Mutating a minibinder against a Clostridium MerR-type protein

How does a small protein cover a helical surface that mixes leucines and isoleucines with charged and polar side chains? It has to shield the hydrocarbon from water without leaving buried polar groups unpaired. That is the problem posed by the target, an HTH merR-type domain-containing protein from Clostridium.

Target sequence: MSHFEPIHQVPAKLGLTSSTLRHWEEKMLFHSQRDPQSGWRIYNTEALQRVLLVLLLRELDIPIRSVKIVLDSADPQIATKIINEKIYLVNTFQF

The starting binder has 93 residues: EEEEEEEEEEDDDDDDDGEDGSPDDLVRRLIRVAPRFIRIFRDLIKDGEEPESFIFALFILLSVLKSLIAIHNNSELKSLLSILKEIAEEISQ

This is the structural model for those sequences.
Amino acid sequence: MSHFEPIHQVPAKLGLTSSTLRHWEEKMLFHSQRDPQSGWRIYNTEALQRVLLVLLLRELDIPIRSVKIVLDSADPQIATKIINEKIYLVNTFQF
Amino acid sequence: EEEEEEEEEEDDDDDDDGEDGSPDDLVRRLIRVAPRFIRIFRDLIKDGEEPESFIFALFILLSVLKSLIAIHNNSELKSLLSILKEIAEEISQ
């Protein structure tokens, strides 16, 4: 069933622990749902997008408040702007 | 109430990690992160996930790598960018 691999397993494939996912949910970065038939935690397309964004931005050391702005906008250009500002700030500040 | 898993963050989560590093630190983080995301994208494509679930992260990586390569001519960053461009072409066909 390659076309419909259960979405709820994707965060585990990312190397994320349940503890980390719960921590990020507590910070309101994304929400998982529960499949009423199987009882498994599921991540629809939007939730998966958010998980991937949180993982990427946090690994790039973007503050959580900025991560939340990116998630709430759902606009990749906002994320790029935030990251580019970080890049340009560091580059401008070197003497 | 102990709360939590014990300060689970005492290890690592407690911080904001708000240490904004130098350009070298960002380069180092990208060299670590991009290969993980390349694997993730390929796995998601094989699993038939909708591109909408990962195209956003892919775009950000492409943009950041291009910006950093312009500042830091690093061959490993160029290799990562090339691979990510291949993935973007694959989902755009």

Every structure here is predicted, and every binding outcome is inferred from those structures, with nothing measured. Each mutant is compared with the parent sequence, the best design up to that point.

Q: Hypothetically, would E8->Y + V33->R + S53->M make binding worse or better?

A: Far worse, by prediction, so the parent sequence stays. Originally, binder V33 rests against target E59, binder S53 meets target L48, and binder E8 has no steady partner. The mutant cannot be placed reliably on the target, so contacts cannot show which mutation is responsible.

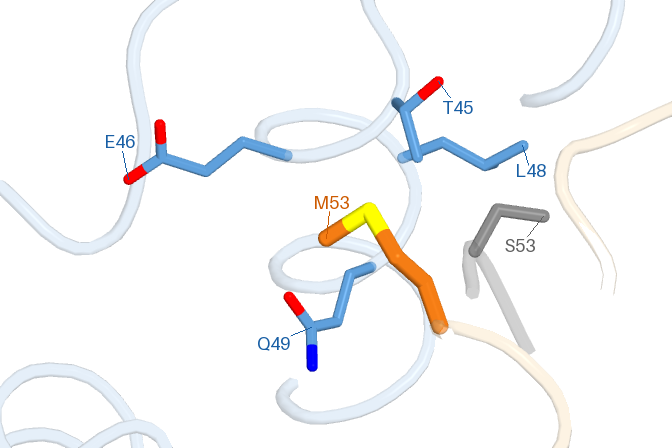
S53->M, with the mutant laid onto the parent pose, shows the old side chain in gray, the new in orange, and target T45, E46, L48 and Q49 in blue. Throughout, dashed lines are the polar contacts of just the one model drawn; only those that persist from model to model count as bonds in the text.

Q: Does the D43->E mutant gain or lose affinity?

A: Neither; predicted affinity is conserved, and the mutation is dropped. The longer acid on the binder's first helix just grazes target K13, forming no steady salt bridge.

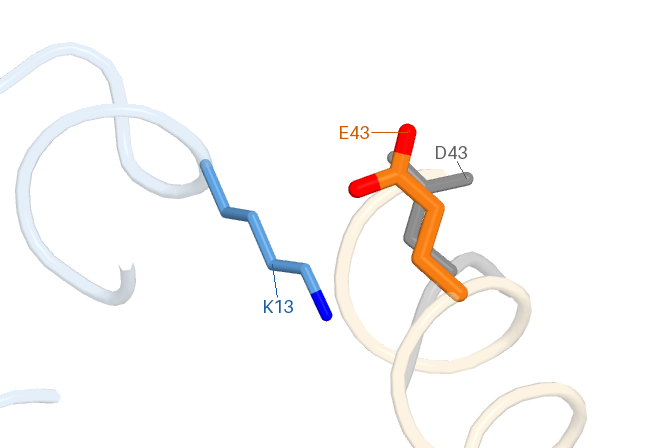
D43->E is shown beside target K13.

Q: Might L30->I be expected to bind more poorly?

A: No; predicted binding is similar, and leucine stays. Either isomer in the first helix lies against target L60, and nearby contacts are both gained and lost.

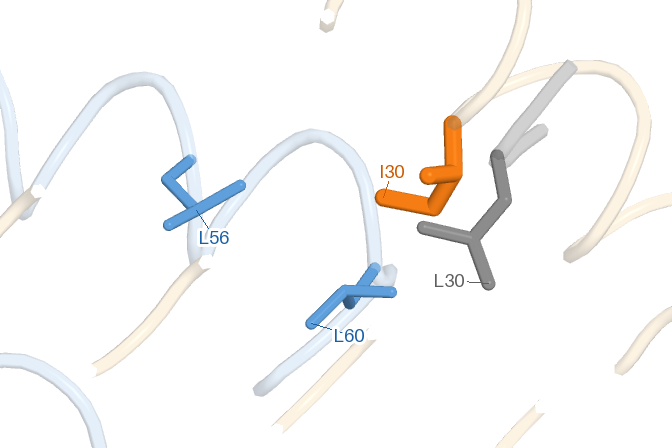
L30->I is shown with target L56 and L60.

Q: Does binding rise after E50->P + S63->H + V64->T?

A: Yes, computed binding rises, and this becomes the parent sequence. In the second helix, binder H63 keeps serine's contact with target T80, adds target I83 and hydrogen-bonds to target N84, which loses its bond to binder S67. Binder T64 meets target I83 as valine does, while loop residue P50 exchanges a faint touch on target T45 for contact with target H3. Histidine's ability to pack and hydrogen-bond at once plausibly helps, but no mutation is tested alone.

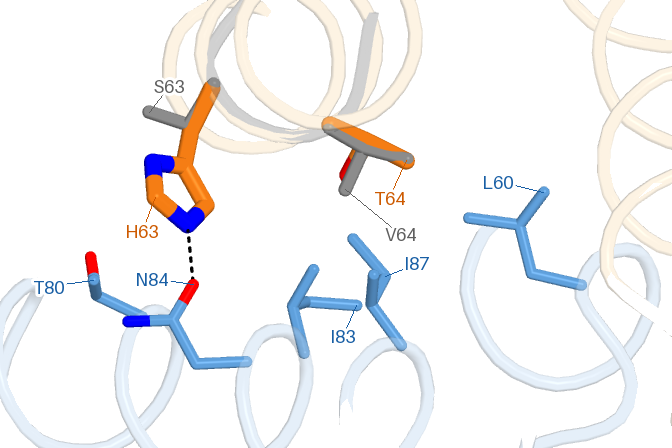
S63->H + V64->T are shown with target L60, T80, I83, N84 and I87.

Q: Would S22->L make this binder worse or better?

A: Neither, in the prediction, and serine stays. At the start of the first helix, serine brushes target V90 and Q94. Leucine settles against Q94, a polar partner that probably offers little hydrophobic reward.

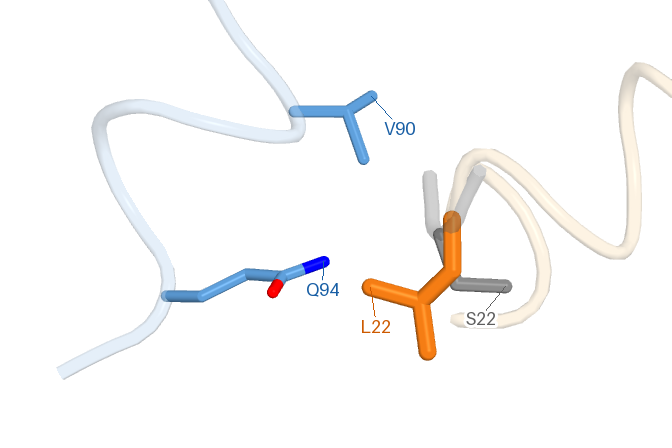
S22->L is shown near target V90 and Q94.

Q: Does E2->Q gain or lose affinity against the parent sequence?

A: Neither; modelled affinity holds, and the mutation is set aside. Charged or neutral, this binder loop residue has no lasting contact with the target.

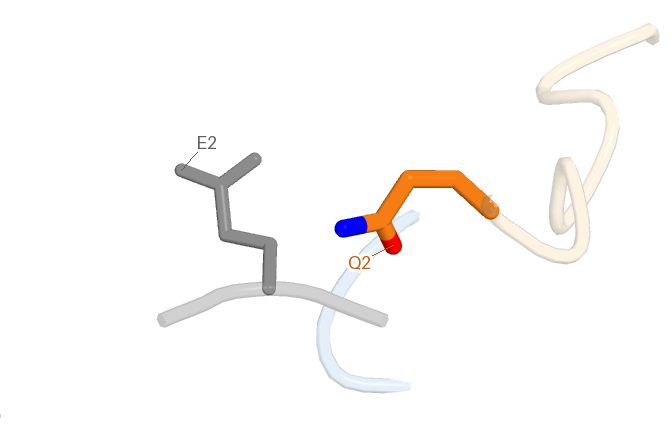
E2->Q is shown with the old binder laid onto the new pose and no target residue close enough to draw.

Q: Might E2->D + D11->A + L30->I bind more poorly?

A: No; similar binding is expected, and none is kept. Binder position 2 stays free, position 11 loses a glancing contact with target W24, and position 30 sits more firmly on target L60. The salt bridge from binder R32 to target E59 disappears without evident net cost.

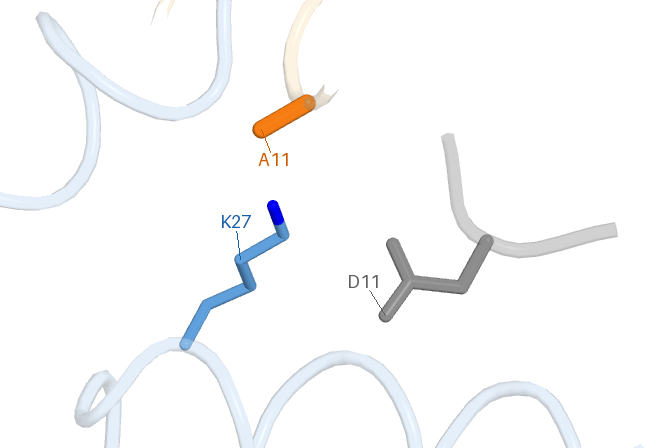
D11->A is shown near target K27, with the old binder laid onto the new pose.

Q: Does binding rise after E4->D + E5->V + R32->K?

A: No, predicted binding stays flat, and the parent sequence stands. Binder position 4 loses its salt bridge to target R22, and position 32 loses its bridge to target E59. Position 5 remains unengaged, while binder V33 gains target L56. These ion pairs may be worth little, as is common where water competes for the charges.

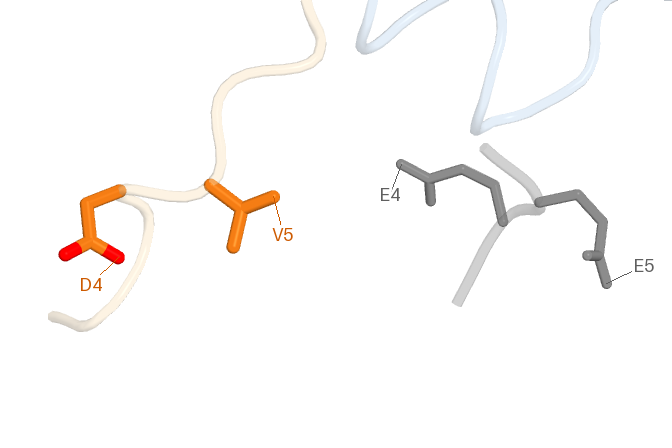
E4->D + E5->V are shown with the old binder laid onto the new pose and no target residue within drawing range.

Q: Hypothetically, would E6->D + R29->K + I60->F make binding worse or better?

A: Worse, as modelled, so all are discarded. Binder position 6 loses its salt bridge to target R22. Binder K29 forms one with target D61, but gives up arginine's contact with target L60 and hydrogen bond to the backbone of target E59. Binder F60 keeps target L56, L57, A79 and I83 and adds target L60. The lost hydrogen bond or crowding by the ring could be responsible, but the effects cannot be separated.

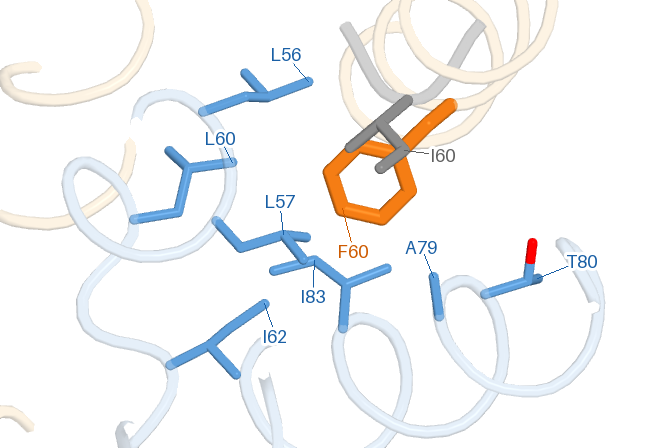
I60->F is shown among target L56, L57, L60, A79 and I83.

Q: Does S22->P + F41->M + E49->L gain or lose affinity?

A: It gains predicted affinity and becomes the parent sequence. Binder loop residue E49 touches target L48 but lies near another acid, target E5. Leucine removes that charge and nestles against target H3, T45 and L48. Binder P22 and M41 make no steady contact, so relieved repulsion and better packing at position 49 are the likeliest explanation, although the pose also shifts and the mutations come together.

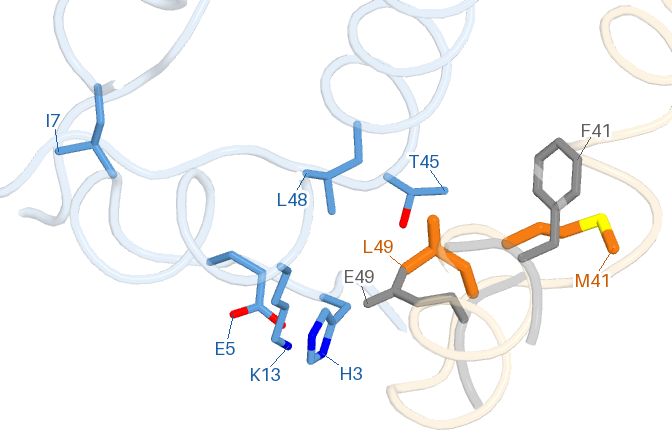
E49->L + F41->M are shown with target H3, E5, I7, K13, T45 and L48.

Q: Might D13->N + P23->Q + I40->Y be expected to bind more poorly?

A: Yes, poorer binding is expected, and the parent sequence stays. Binder position 13 loses faint contacts with target H23 and I64, and binder Q23 only skims target V90, where proline sits snugly. Binder Y40 retains target L14 and L52 and adds K13, but the pose moves and binder L26 leaves target I87. Either polarity at 23 or bulk at 40 could disturb the first helix's fit.

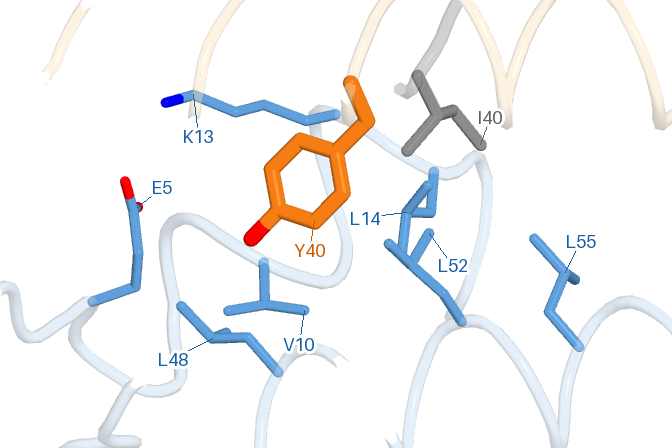
I40->Y is shown with target V10, K13, L14, L48 and L52.

Q: Does binding rise after V33->I?

A: No, computed binding stays flat, and valine remains. Both side chains reach from the first helix to target L56 and E59, so the extra carbon finds no new partner.

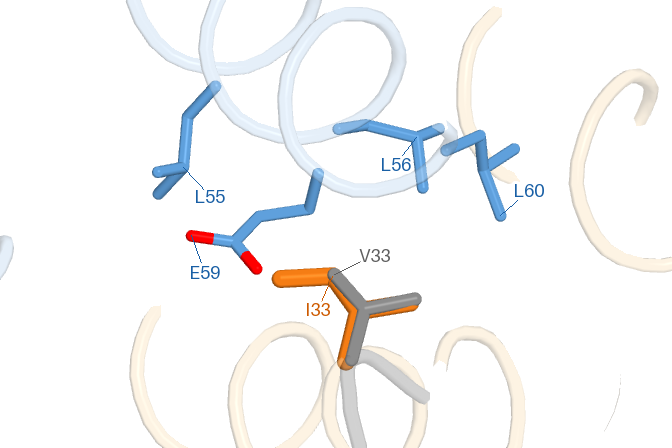
V33->I is shown with target L55, L56, E59 and L60.

Q: Would F54->Y make binding worse or better?

A: Neither, by prediction, and phenylalanine remains. With a hydroxyl added, this second-helix ring loosens its hold on target L52. Binder F37 gains target L55 and L56 while binder L49 loses target T45 and L48, changes that may cancel.

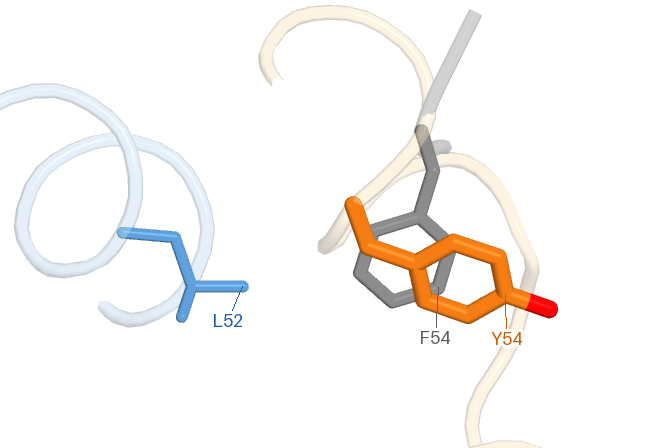
F54->Y is shown beside target L52.

Q: Does the P23->L mutant gain or lose affinity?

A: It gains modelled affinity and becomes the parent sequence. Both residues lie against target V90, but neighboring binder P22 now engages target V90 and Q94, while a few contacts elsewhere lapse. This lone mutation earns the credit, perhaps because a larger, more flexible hydrophobe seats the start of the first helix better.

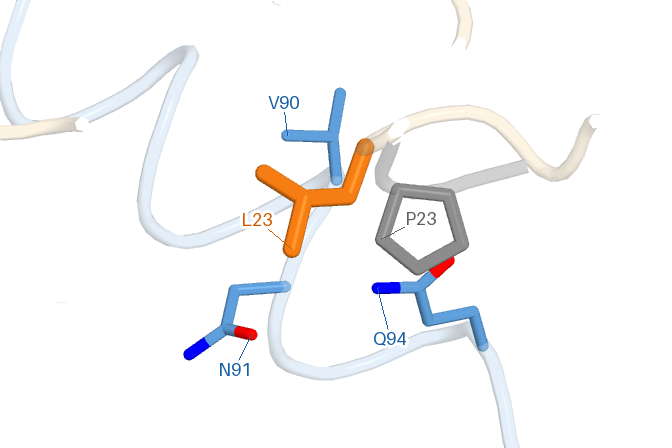
P23->L is shown with target V90, N91 and Q94.

Q: Might L23->V + P50->E + H72->S bind more poorly?

A: Yes, poorer binding is predicted, and none is carried forward. Binder V23 keeps target V90 and adds N91, position 50 loses its light touch on target T45, and position 72 stays unengaged. The contacts explain little, though two mutations replace residues from earlier gains, and valine suits a helix less well than leucine.

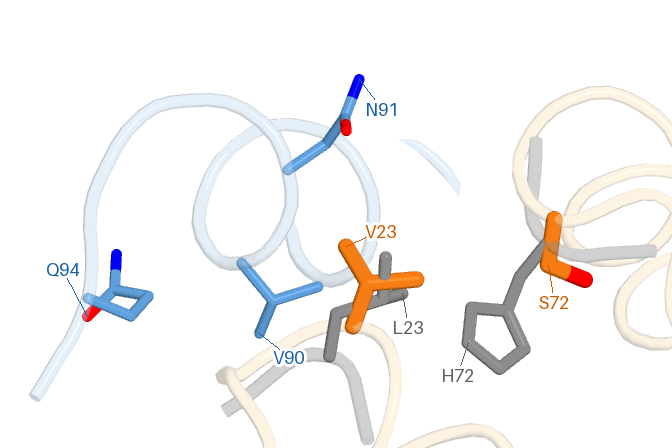
L23->V + H72->S are shown with target V90, N91 and Q94.

Q: Does binding rise after G21->M + F37->L + D47->F?

A: No, predicted binding falls, and the parent sequence stands. Binder M21 reaches target D61 and V90, where glycine only grazes target Q94. Binder L37 keeps target L52 and adds L56, while position 47 trades its salt bridge with target K13 for contact with target P6. The binder shifts, its P22 leaving target V90 and Q94 and its I40 leaving target L52. That displacement or the lost bridge may outweigh the new packing.

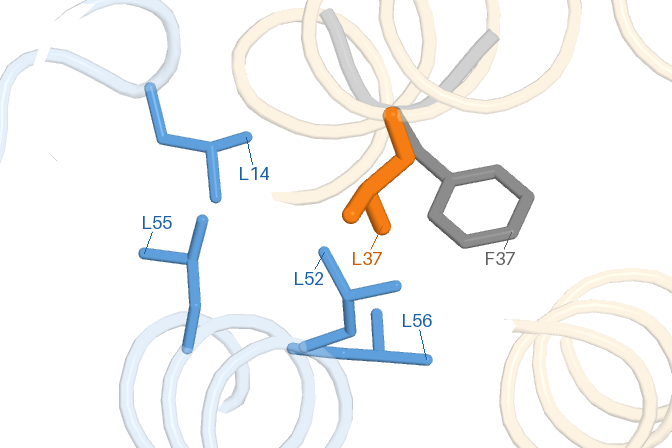
F37->L is shown with target L14, L52, L55 and L56.

The best design carries S22->P + P23->L + F41->M + E49->L + E50->P + S63->H + V64->T. It is predicted to bind far better than the start, with a confidently modelled interface.

Final sequence: EEEEEEEEEEDDDDDDDGEDGPLDDLVRRLIRVAPRFIRIMRDLIKDGLPPESFIFALFILLHTLKSLIAIHNNSELKSLLSILKEIAEEISQ

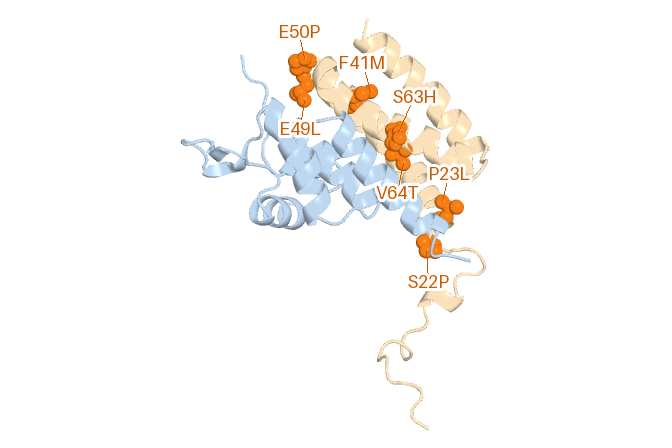
The whole final complex shows the target in pale blue, the binder in pale orange, and side chains that differ from the start as orange spheres.

The predictions favor two helices presenting a largely hydrophobic face. Binder L26, L30, V33, F37 and I40 cover a strip including target L14, L52, L56, L60 and I87. Binder F56, I60, L61 and L68 cover target L53, L56, L57, A79, I83 and I87. Several of these binder positions are never varied, so their importance rests on contacts alone.

At the edges, the clearest preference is for leucine at binder position 23, against target V90. Grouped mutations also support leucine at 49, near target L48, proline at 50, and histidine at 63, bonded to target N84. Binder R29 and D47 seem worth keeping for their polar bonds to target E59 and K13.

The predictions argue, more tentatively, against acids at binder positions 49 and 50, glutamine at 23, aromatic rings at 40 and 60, and the combination containing arginine at 33. Small changes at binder positions 2, 30, 33, 43 and 54 bring no predicted gain.